Substitutions in a minibinder against a Sordariales cyanovirin-N domain protein

The target is a cyanovirin-N domain-containing protein from Sordariales.

Target sequence: MQLLTISRWVAAVPALATAVTAYGNFSHTCQDIELVKTDVRATCLDETAAILYTNELDLNLCVGLDQTTAQLKWELLGKFSLYCVNCALAWIPAPLLTCSCAPLAGGNANNATLNLDDGVGNSNGTLTCRTGQGFPVSKPKRST

Starting binder, 63 residues: MRPSPREVYDDIYDDLIEGEREMFEEFLEIRERGGPKTIDEAEDYRFAEDYLYKMYRNVRARR

Predicted starting complex, target first:
Amino acid sequence: MQLLTISRWVAAVPALATAVTAYGNFSHTCQDIELVKTDVRATCLDETAAILYTNELDLNLCVGLDQTTAQLKWELLGKFSLYCVNCALAWIPAPLLTCSCAPLAGGNANNATLNLDDGVGNSNGTLTCRTGQGFPVSKPKRST
Amino acid sequence: MRPSPREVYDDIYDDLIEGEREMFEEFLEIRERGGPKTIDEAEDYRFAEDYLYKMYRNVRARR
């Protein structure tokens, strides 16, 4: 009786969707996610889910500002912190980087946002984006 | 005396991701042509150089 219901739901959930994103979805396997200056800090499971690594990834390596729209974007060596201040993380429904940003050419500062799950991943406990890796900030520890 | 940027890149190549390799290859090209020619290039060049040696220290510490 219950086997048919459970089997359909388990079979319908594609594990592939979470495994395909090489540079994304770090919030699925990381905890204690916070912004420290220009770095995202998180505590992430390694590939065995046995060890937790706490590391910081400098988002200047992979986040920039679109100089036309004043919106945050993924950009190789984007150095978003040259244009943006008062940055914080919001949780709706993923870690959303929010900043007050102004283009180099000038103009009013705009509220800009970027979903970090679209470009930050977890590679065996290390935060990654297209052009950067996280650096350890403490000793690894055993999960649970 | 620290190793040259080329020596560092060659040493840590296998520890890098593709985008880091792209960034460092551009940095090395600029260096080999005699250095950056604009203020914007100089800022990117310094950022990449600092990151290269930070990455080197991190990789060596893990060995």

All structures and binding changes here are computational predictions, not experimental observations.

The first mutant carries E22->R in the binder's second helix, where the glutamate forms a salt bridge with target R130. It is predicted to bind worse than the starting design, which stays the parent, meaning the best design so far. R22 only grazes target L76, and placing a positive charge near R130 probably turns an attraction into a repulsion.

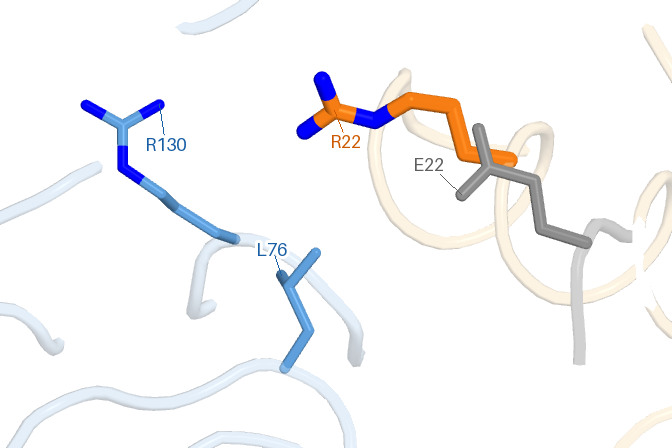
E22->R near target L76 and R130, with the old side chain gray, the new one orange and target residues blue. Each close-up shows one of several predicted models, with close polar atoms joined by dashes; a bond that most other predictions lack is treated as absent in the text.

Next come Y51->H, K54->R and N58->R, all in the third helix. The original residues lie against target F135, and Y51 also touches target L61 and hydrogen bonds to the Q133 backbone. The modelled interface deteriorates. All three still reach F135, and R58 adds hydrogen bonds to target T126 and the G134 backbone, but H51 lacks the tyrosine's bond. Binder I17 and F47 also lose some packing. No single substitution can be blamed from this mutant.

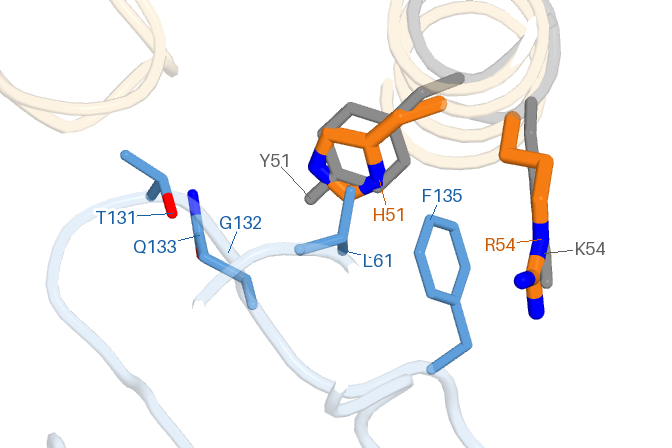
Y51->H and K54->R with target L61, Q133 and F135.

E22->L replaces the binder's salt bridge partner for target R130 with an uncharged side chain. This is predicted to be harmless, though no better, so the parent stays. L22 finds no lasting contact, and binder F47 slips off target K79. The bridge seems dispensable, which suggests that arginine's problem was its added positive charge.

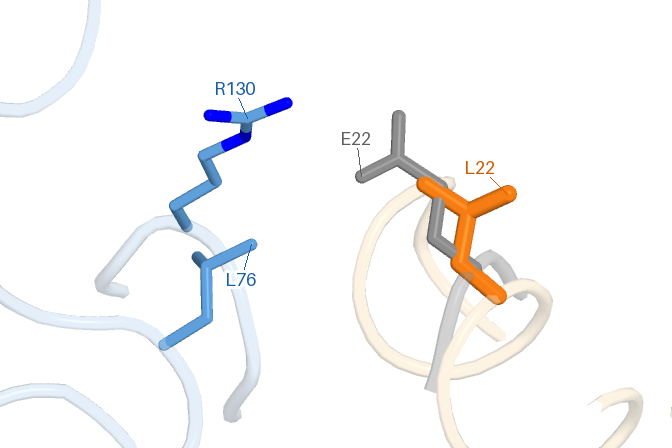
E22->L beside target L76 and R130.

In the third helix, D44->E lengthens an aspartate that rests on target L77 and pairs with target K79. The result is a large predicted loss. The binder can no longer be placed reliably on the target, so there are no new contacts to read. Since the charge is unchanged, the likely issue is reach: one extra methylene may prevent the packing and the salt bridge from forming together.

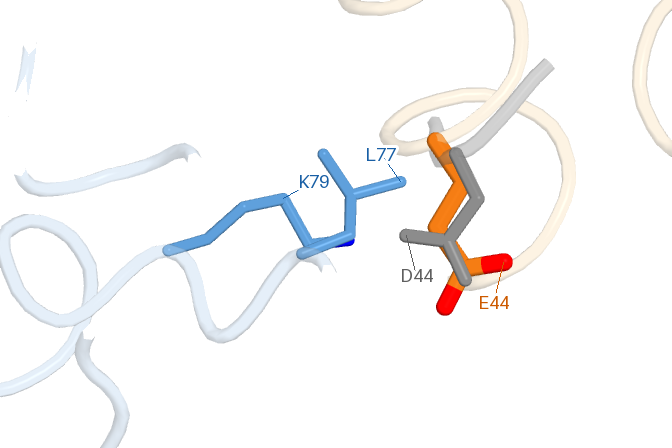
D44->E with target L77 and K79.

Another mutant combines E22->I, E43->D and F47->L. In the parent, E22 pairs with target R130, E43 pairs with target K79, and F47, in the third helix, sits among target N60, L61, L77 and K79. The combination is predicted to bind better and becomes the parent. L47 touches the same residues as the ring did, D43 rests against K79, and I22 just brushes target L76. Binder D40 gains a salt bridge to K79, while I17 loses target T131 and G132. The smaller side chains may fit better around K79, but their separate contributions are unresolved here.

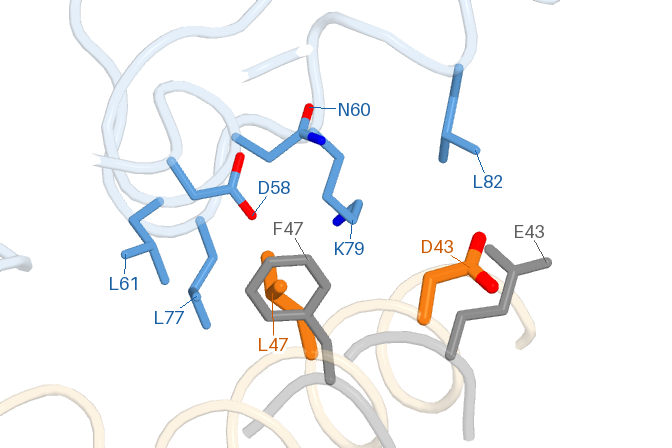
F47->L and E43->D among target N60, L61, L77 and K79.

L47->F restores the ring alone, replacing the leucine that contacts target N60, L61, L77 and K79. The reversal is predicted to be harmful. F47 keeps the first three, but K79 loses its contacts with binder positions 40, 43 and 47, and extra packing by binder I17 and M23 does not compensate. Leucine therefore matters in its own right, perhaps because it leaves K79 room to approach the binder's acidic residues.

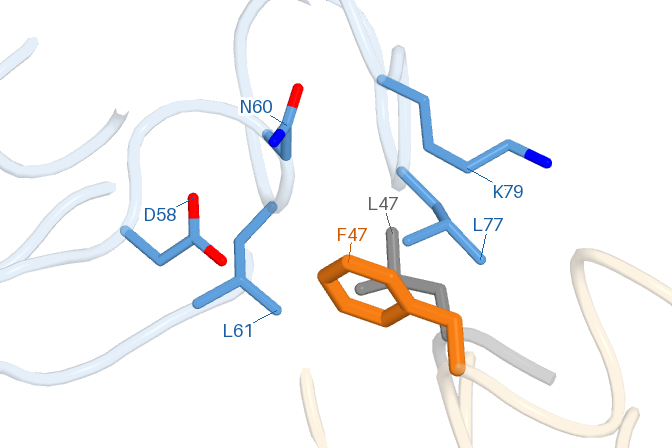
L47->F with target N60, L61, L77 and K79.

G19->N adds a side chain in the second helix, where the glycine's backbone hydrogen bonds to the backbone of target R130. Predicted binding is far worse. N19 still bonds to that backbone and lies against target R130 and T131, but binder E20 loses T131 and L47 loses target K79. Glycine probably allows a close approach of the two chains that a side chain disturbs, even while making contacts of its own.

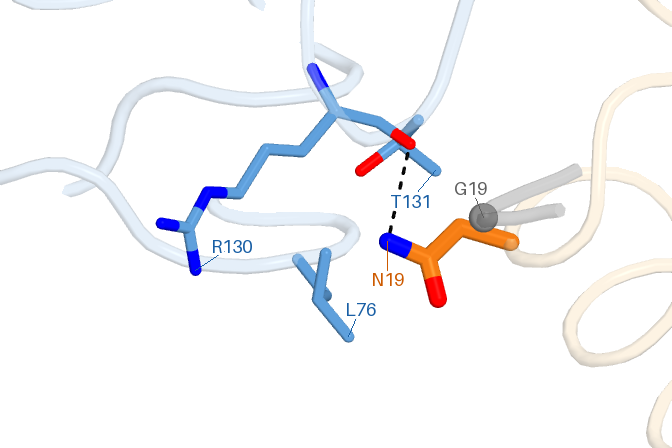
G19->N next to target L76, R130 and T131.

With I22->E, an isoleucine that hardly reaches target L76 goes back to glutamate. The modelled interface is about as good as before, and the parent keeps I22. The salt bridge to target R130 returns, while the one between binder D40 and target K79 disappears. The two may offset each other, or neither may be worth much, as is common for exposed ion pairs.

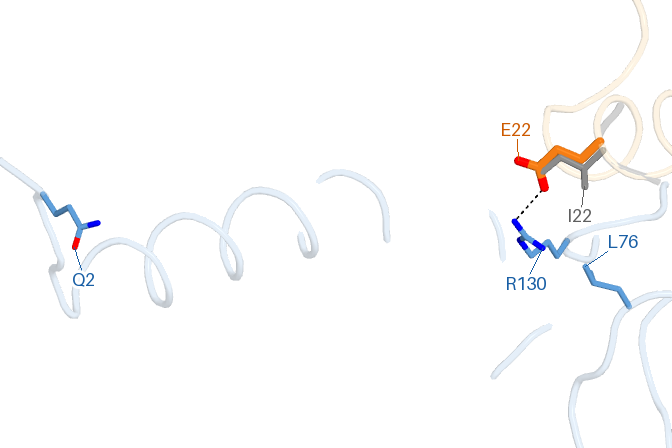
I22->E with target Q2, L76 and R130.

G19->A, K54->R and M55->R are tried together. G19 makes the backbone bond to target R130, K54 leans on target F135, and M55 covers target Q133 and F135. The modelled interface deteriorates sharply, and no dependable binding arrangement emerges. Alanine could crowd the close approach at position 19, and arginine could be a poor replacement for methionine's nonpolar surface, but the effects cannot be separated.

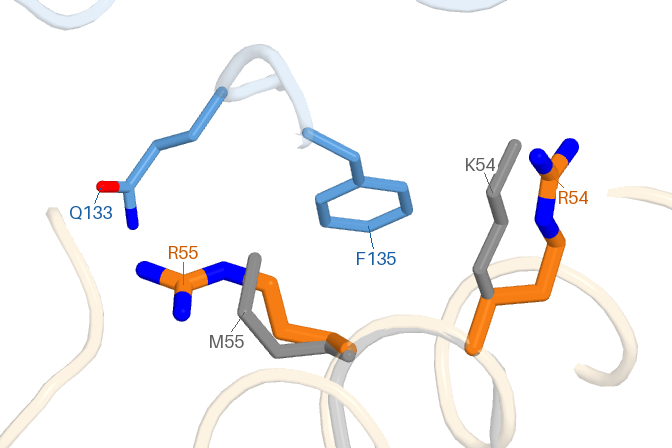
M55->R and K54->R, laid onto the parent's pose, near target Q133 and F135.

K54->E reverses the charge of the third-helix lysine that lies on target F135. This alone is predicted to be very harmful, leaving the binder's position uncertain. Lysine offers an aromatic ring a long hydrocarbon stem and a positive tip, whereas glutamate is shorter and negative. That may contribute, although this contact hardly explains so large an effect.

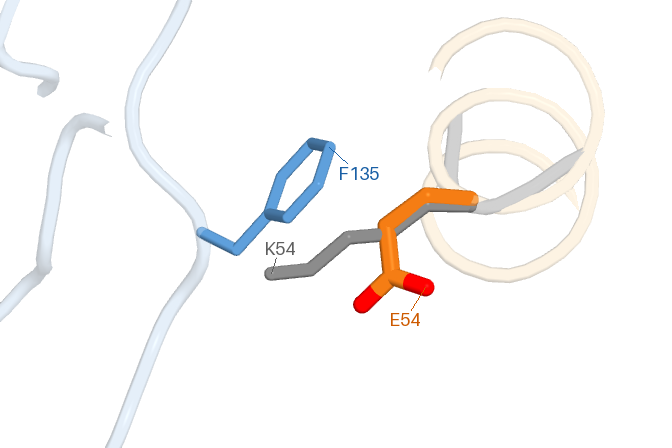
K54->E beside target F135, superimposed on the parent's pose.

The next mutant has E20->Y, K54->F and N58->V. Binder E20, in the second helix, lies along target T131, G132 and Q133 and hydrogen bonds to both the backbone and side chain of Q133. K54 and N58 touch target F135. A large predicted loss follows, with no trustworthy placement of the binder. Tyrosine may be unable to replace the carboxylate's bonds, and more hydrophobic residues facing F135 do not rescue this combination.

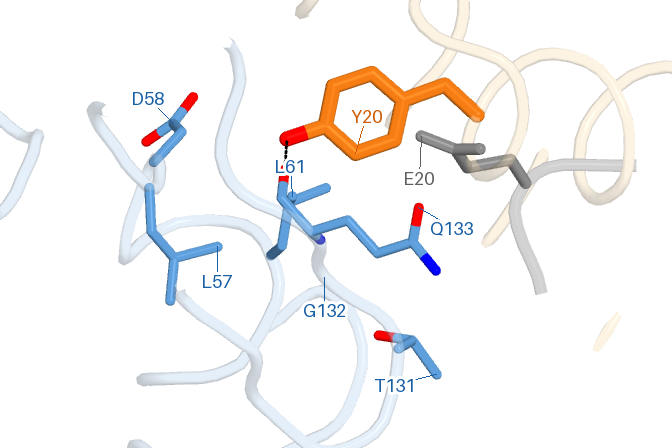
E20->Y among target L61, T131, G132 and Q133.

I17->M, E20->D and Y51->F change three binder neighbors of target Q133. Loop residue I17 touches it, E20 hydrogen bonds to it, and Y51 bonds to its backbone while contacting target L61, G132 and F135. The mutant is predicted to bind much worse and yields no credible complex. Each change is chemically mild, but disturbing one target segment from several sides may be too much. Which change matters most is unclear.

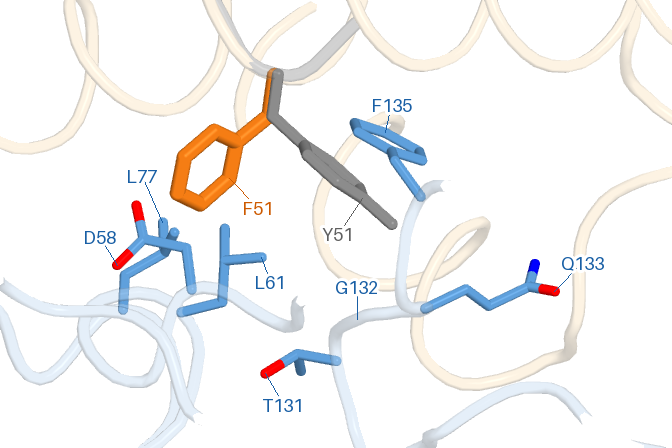
Y51->F, overlaid on the parent's pose, with target L61, G132, Q133 and F135.

N58->R is now tested alone, at a third-helix position that touches target F135. It is predicted to be harmless, with no gain to carry forward. R58 keeps F135 and adds a hydrogen bond to the target G134 backbone, and the binder shifts on the target. Any benefit from that bond may be spent on the shift or on ordering a flexible side chain.

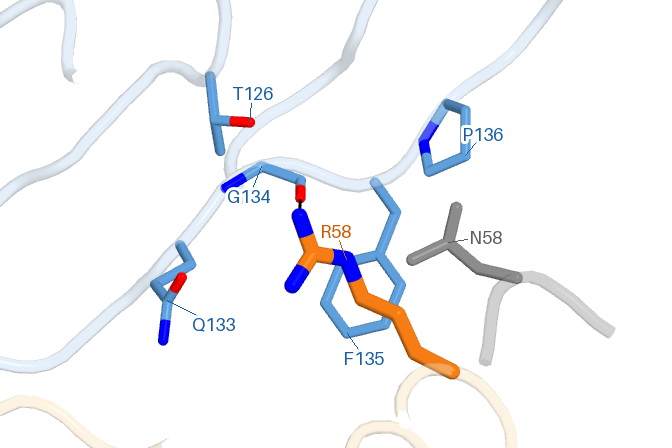
N58->R with target T126, G134 and F135.

E18->S, E20->K and K54->Y arrive together. Binder E18 has no consistent target partner, E20 bonds to target Q133, and K54 rests on target F135. The predicted loss is severe, and the binder finds no well-defined position. Lysine cannot accept hydrogen bonds as a carboxylate does, making position 20 a reasonable suspect, but position 54 has also proved sensitive.

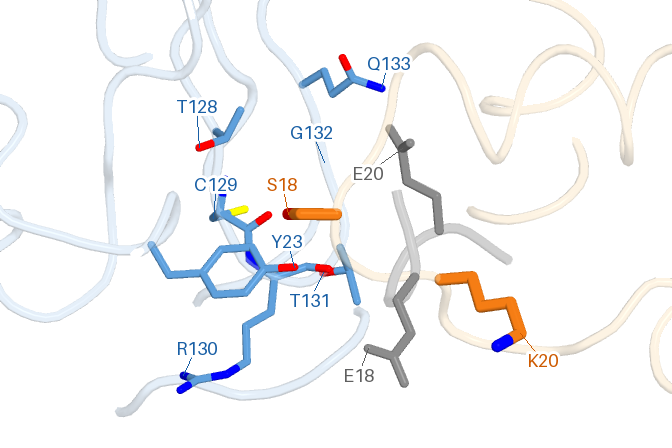
E20->K and E18->S, placed on the parent's pose, near target R130, T131, G132 and Q133.

E20->D by itself shortens the acid that runs along target T131 to Q133 and bonds to Q133. Predicted binding is essentially unchanged, so E20 stays. D20 gives up the packing but keeps a bond to the Q133 side chain and takes its backbone bond from target G132. Either acid can apparently satisfy this segment, so this substitution alone does not explain the loss seen with I17->M and Y51->F.

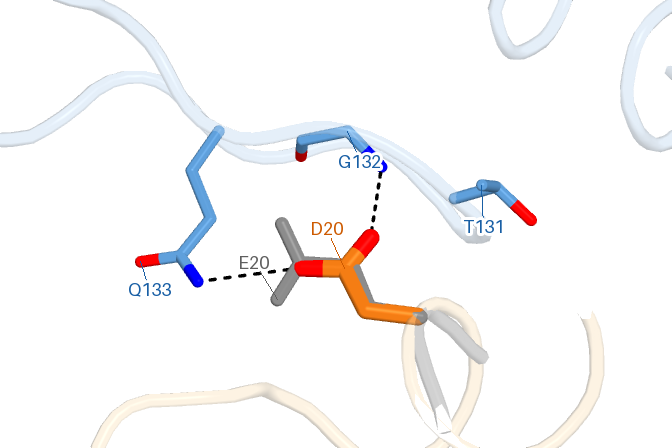
E20->D against target T131, G132 and Q133.

E18->D shortens a second-helix acid that makes no stable contact with the target. The prediction is neutral and the parent is retained. D18 has no regular partner either, as one might expect when the charge is preserved at a position outside the contact surface.

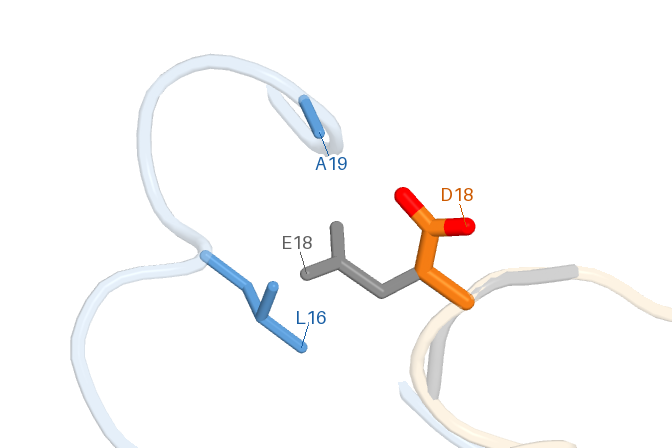
E18->D, with the old binder laid onto the new pose and target L16 and A19 drawn.

Y51->H on its own replaces the tyrosine that contacts target L61, G132 and F135 and bonds to the Q133 backbone. The modelled interface improves, and this mutant becomes the parent. H51 keeps L61 and F135 but loses G132 and the hydrogen bond, and binder L47 lets go of target K79. The contacts do not explain the gain, though a smaller ring may fit more easily. The earlier loss alongside K54->R and N58->R probably involved those substitutions or the different parent.

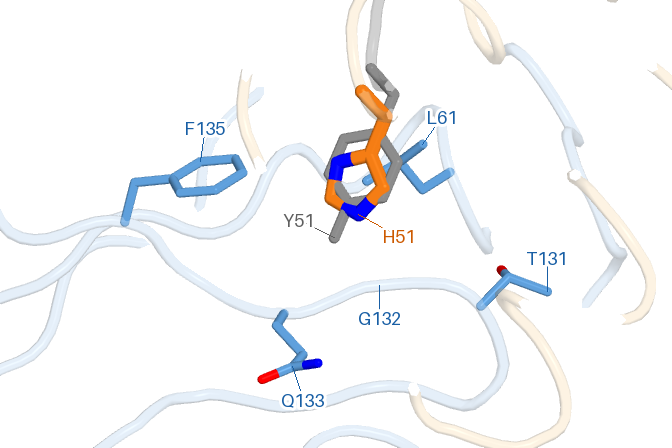
Y51->H with target L61, G132, Q133 and F135.

On this parent, L47->F replaces a leucine touching target N60, L61 and L77. It is predicted to be strongly harmful. F47 reaches the same residues, but binder D40 and D43 again lose target K79, and E20 loses its bond to the target Q133 backbone. In both backgrounds, the larger ring seems to cost contacts elsewhere in the interface.

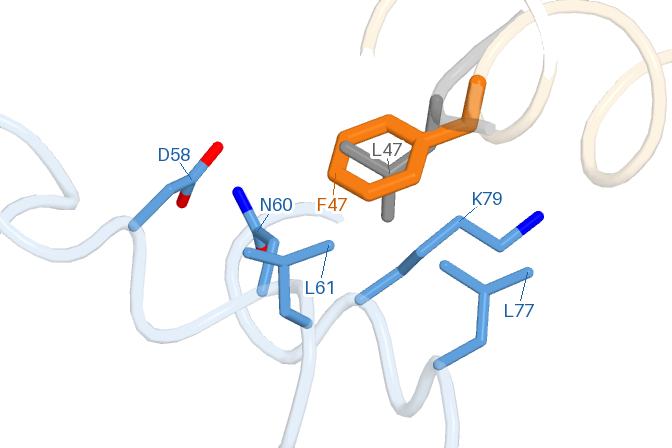
L47->F in the H51 parent, among target N60, L61, L77 and K79.

The best design overall carries E22->I, E43->D, F47->L and Y51->H. It is predicted to bind far better than the start, with a confidently modelled interface.

Final sequence: MRPSPREVYDDIYDDLIEGERIMFEEFLEIRERGGPKTIDEADDYRLAEDHLYKMYRNVRARR

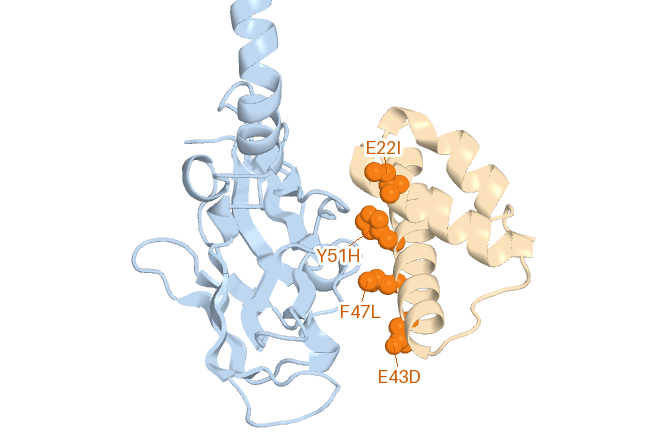
The final complex, with the target pale blue, the binder pale orange and side chains that differ from the start as orange spheres.

The predictions favor a binder that engages three neighboring parts of this target. Along target R130 to Q133, they favor backbone hydrogen bonds from binder D15 and G19, with glycine kept at 19 and either glutamate or aspartate at 20. Around target L61, L77 and K79, they prefer leucine to phenylalanine at binder position 47 and aspartate to glutamate at 44, with binder M23 adding nonpolar packing and D40 and D43 meeting K79. At target F135, they favor histidine over tyrosine at binder position 51, next to K54 and M55, although methionine is never tested alone.

Binder position 58 tolerates arginine, 18 takes either acid, and 22 accepts glutamate, leucine or isoleucine. The predictions argue against arginine at 22, a side chain at 19, glutamate at 54, and extra bulk at 44 or 47. An added salt bridge or hydrogen bond is not enough by itself to produce a predicted gain, and side chains compact enough to leave neighboring contacts in place appear to matter more.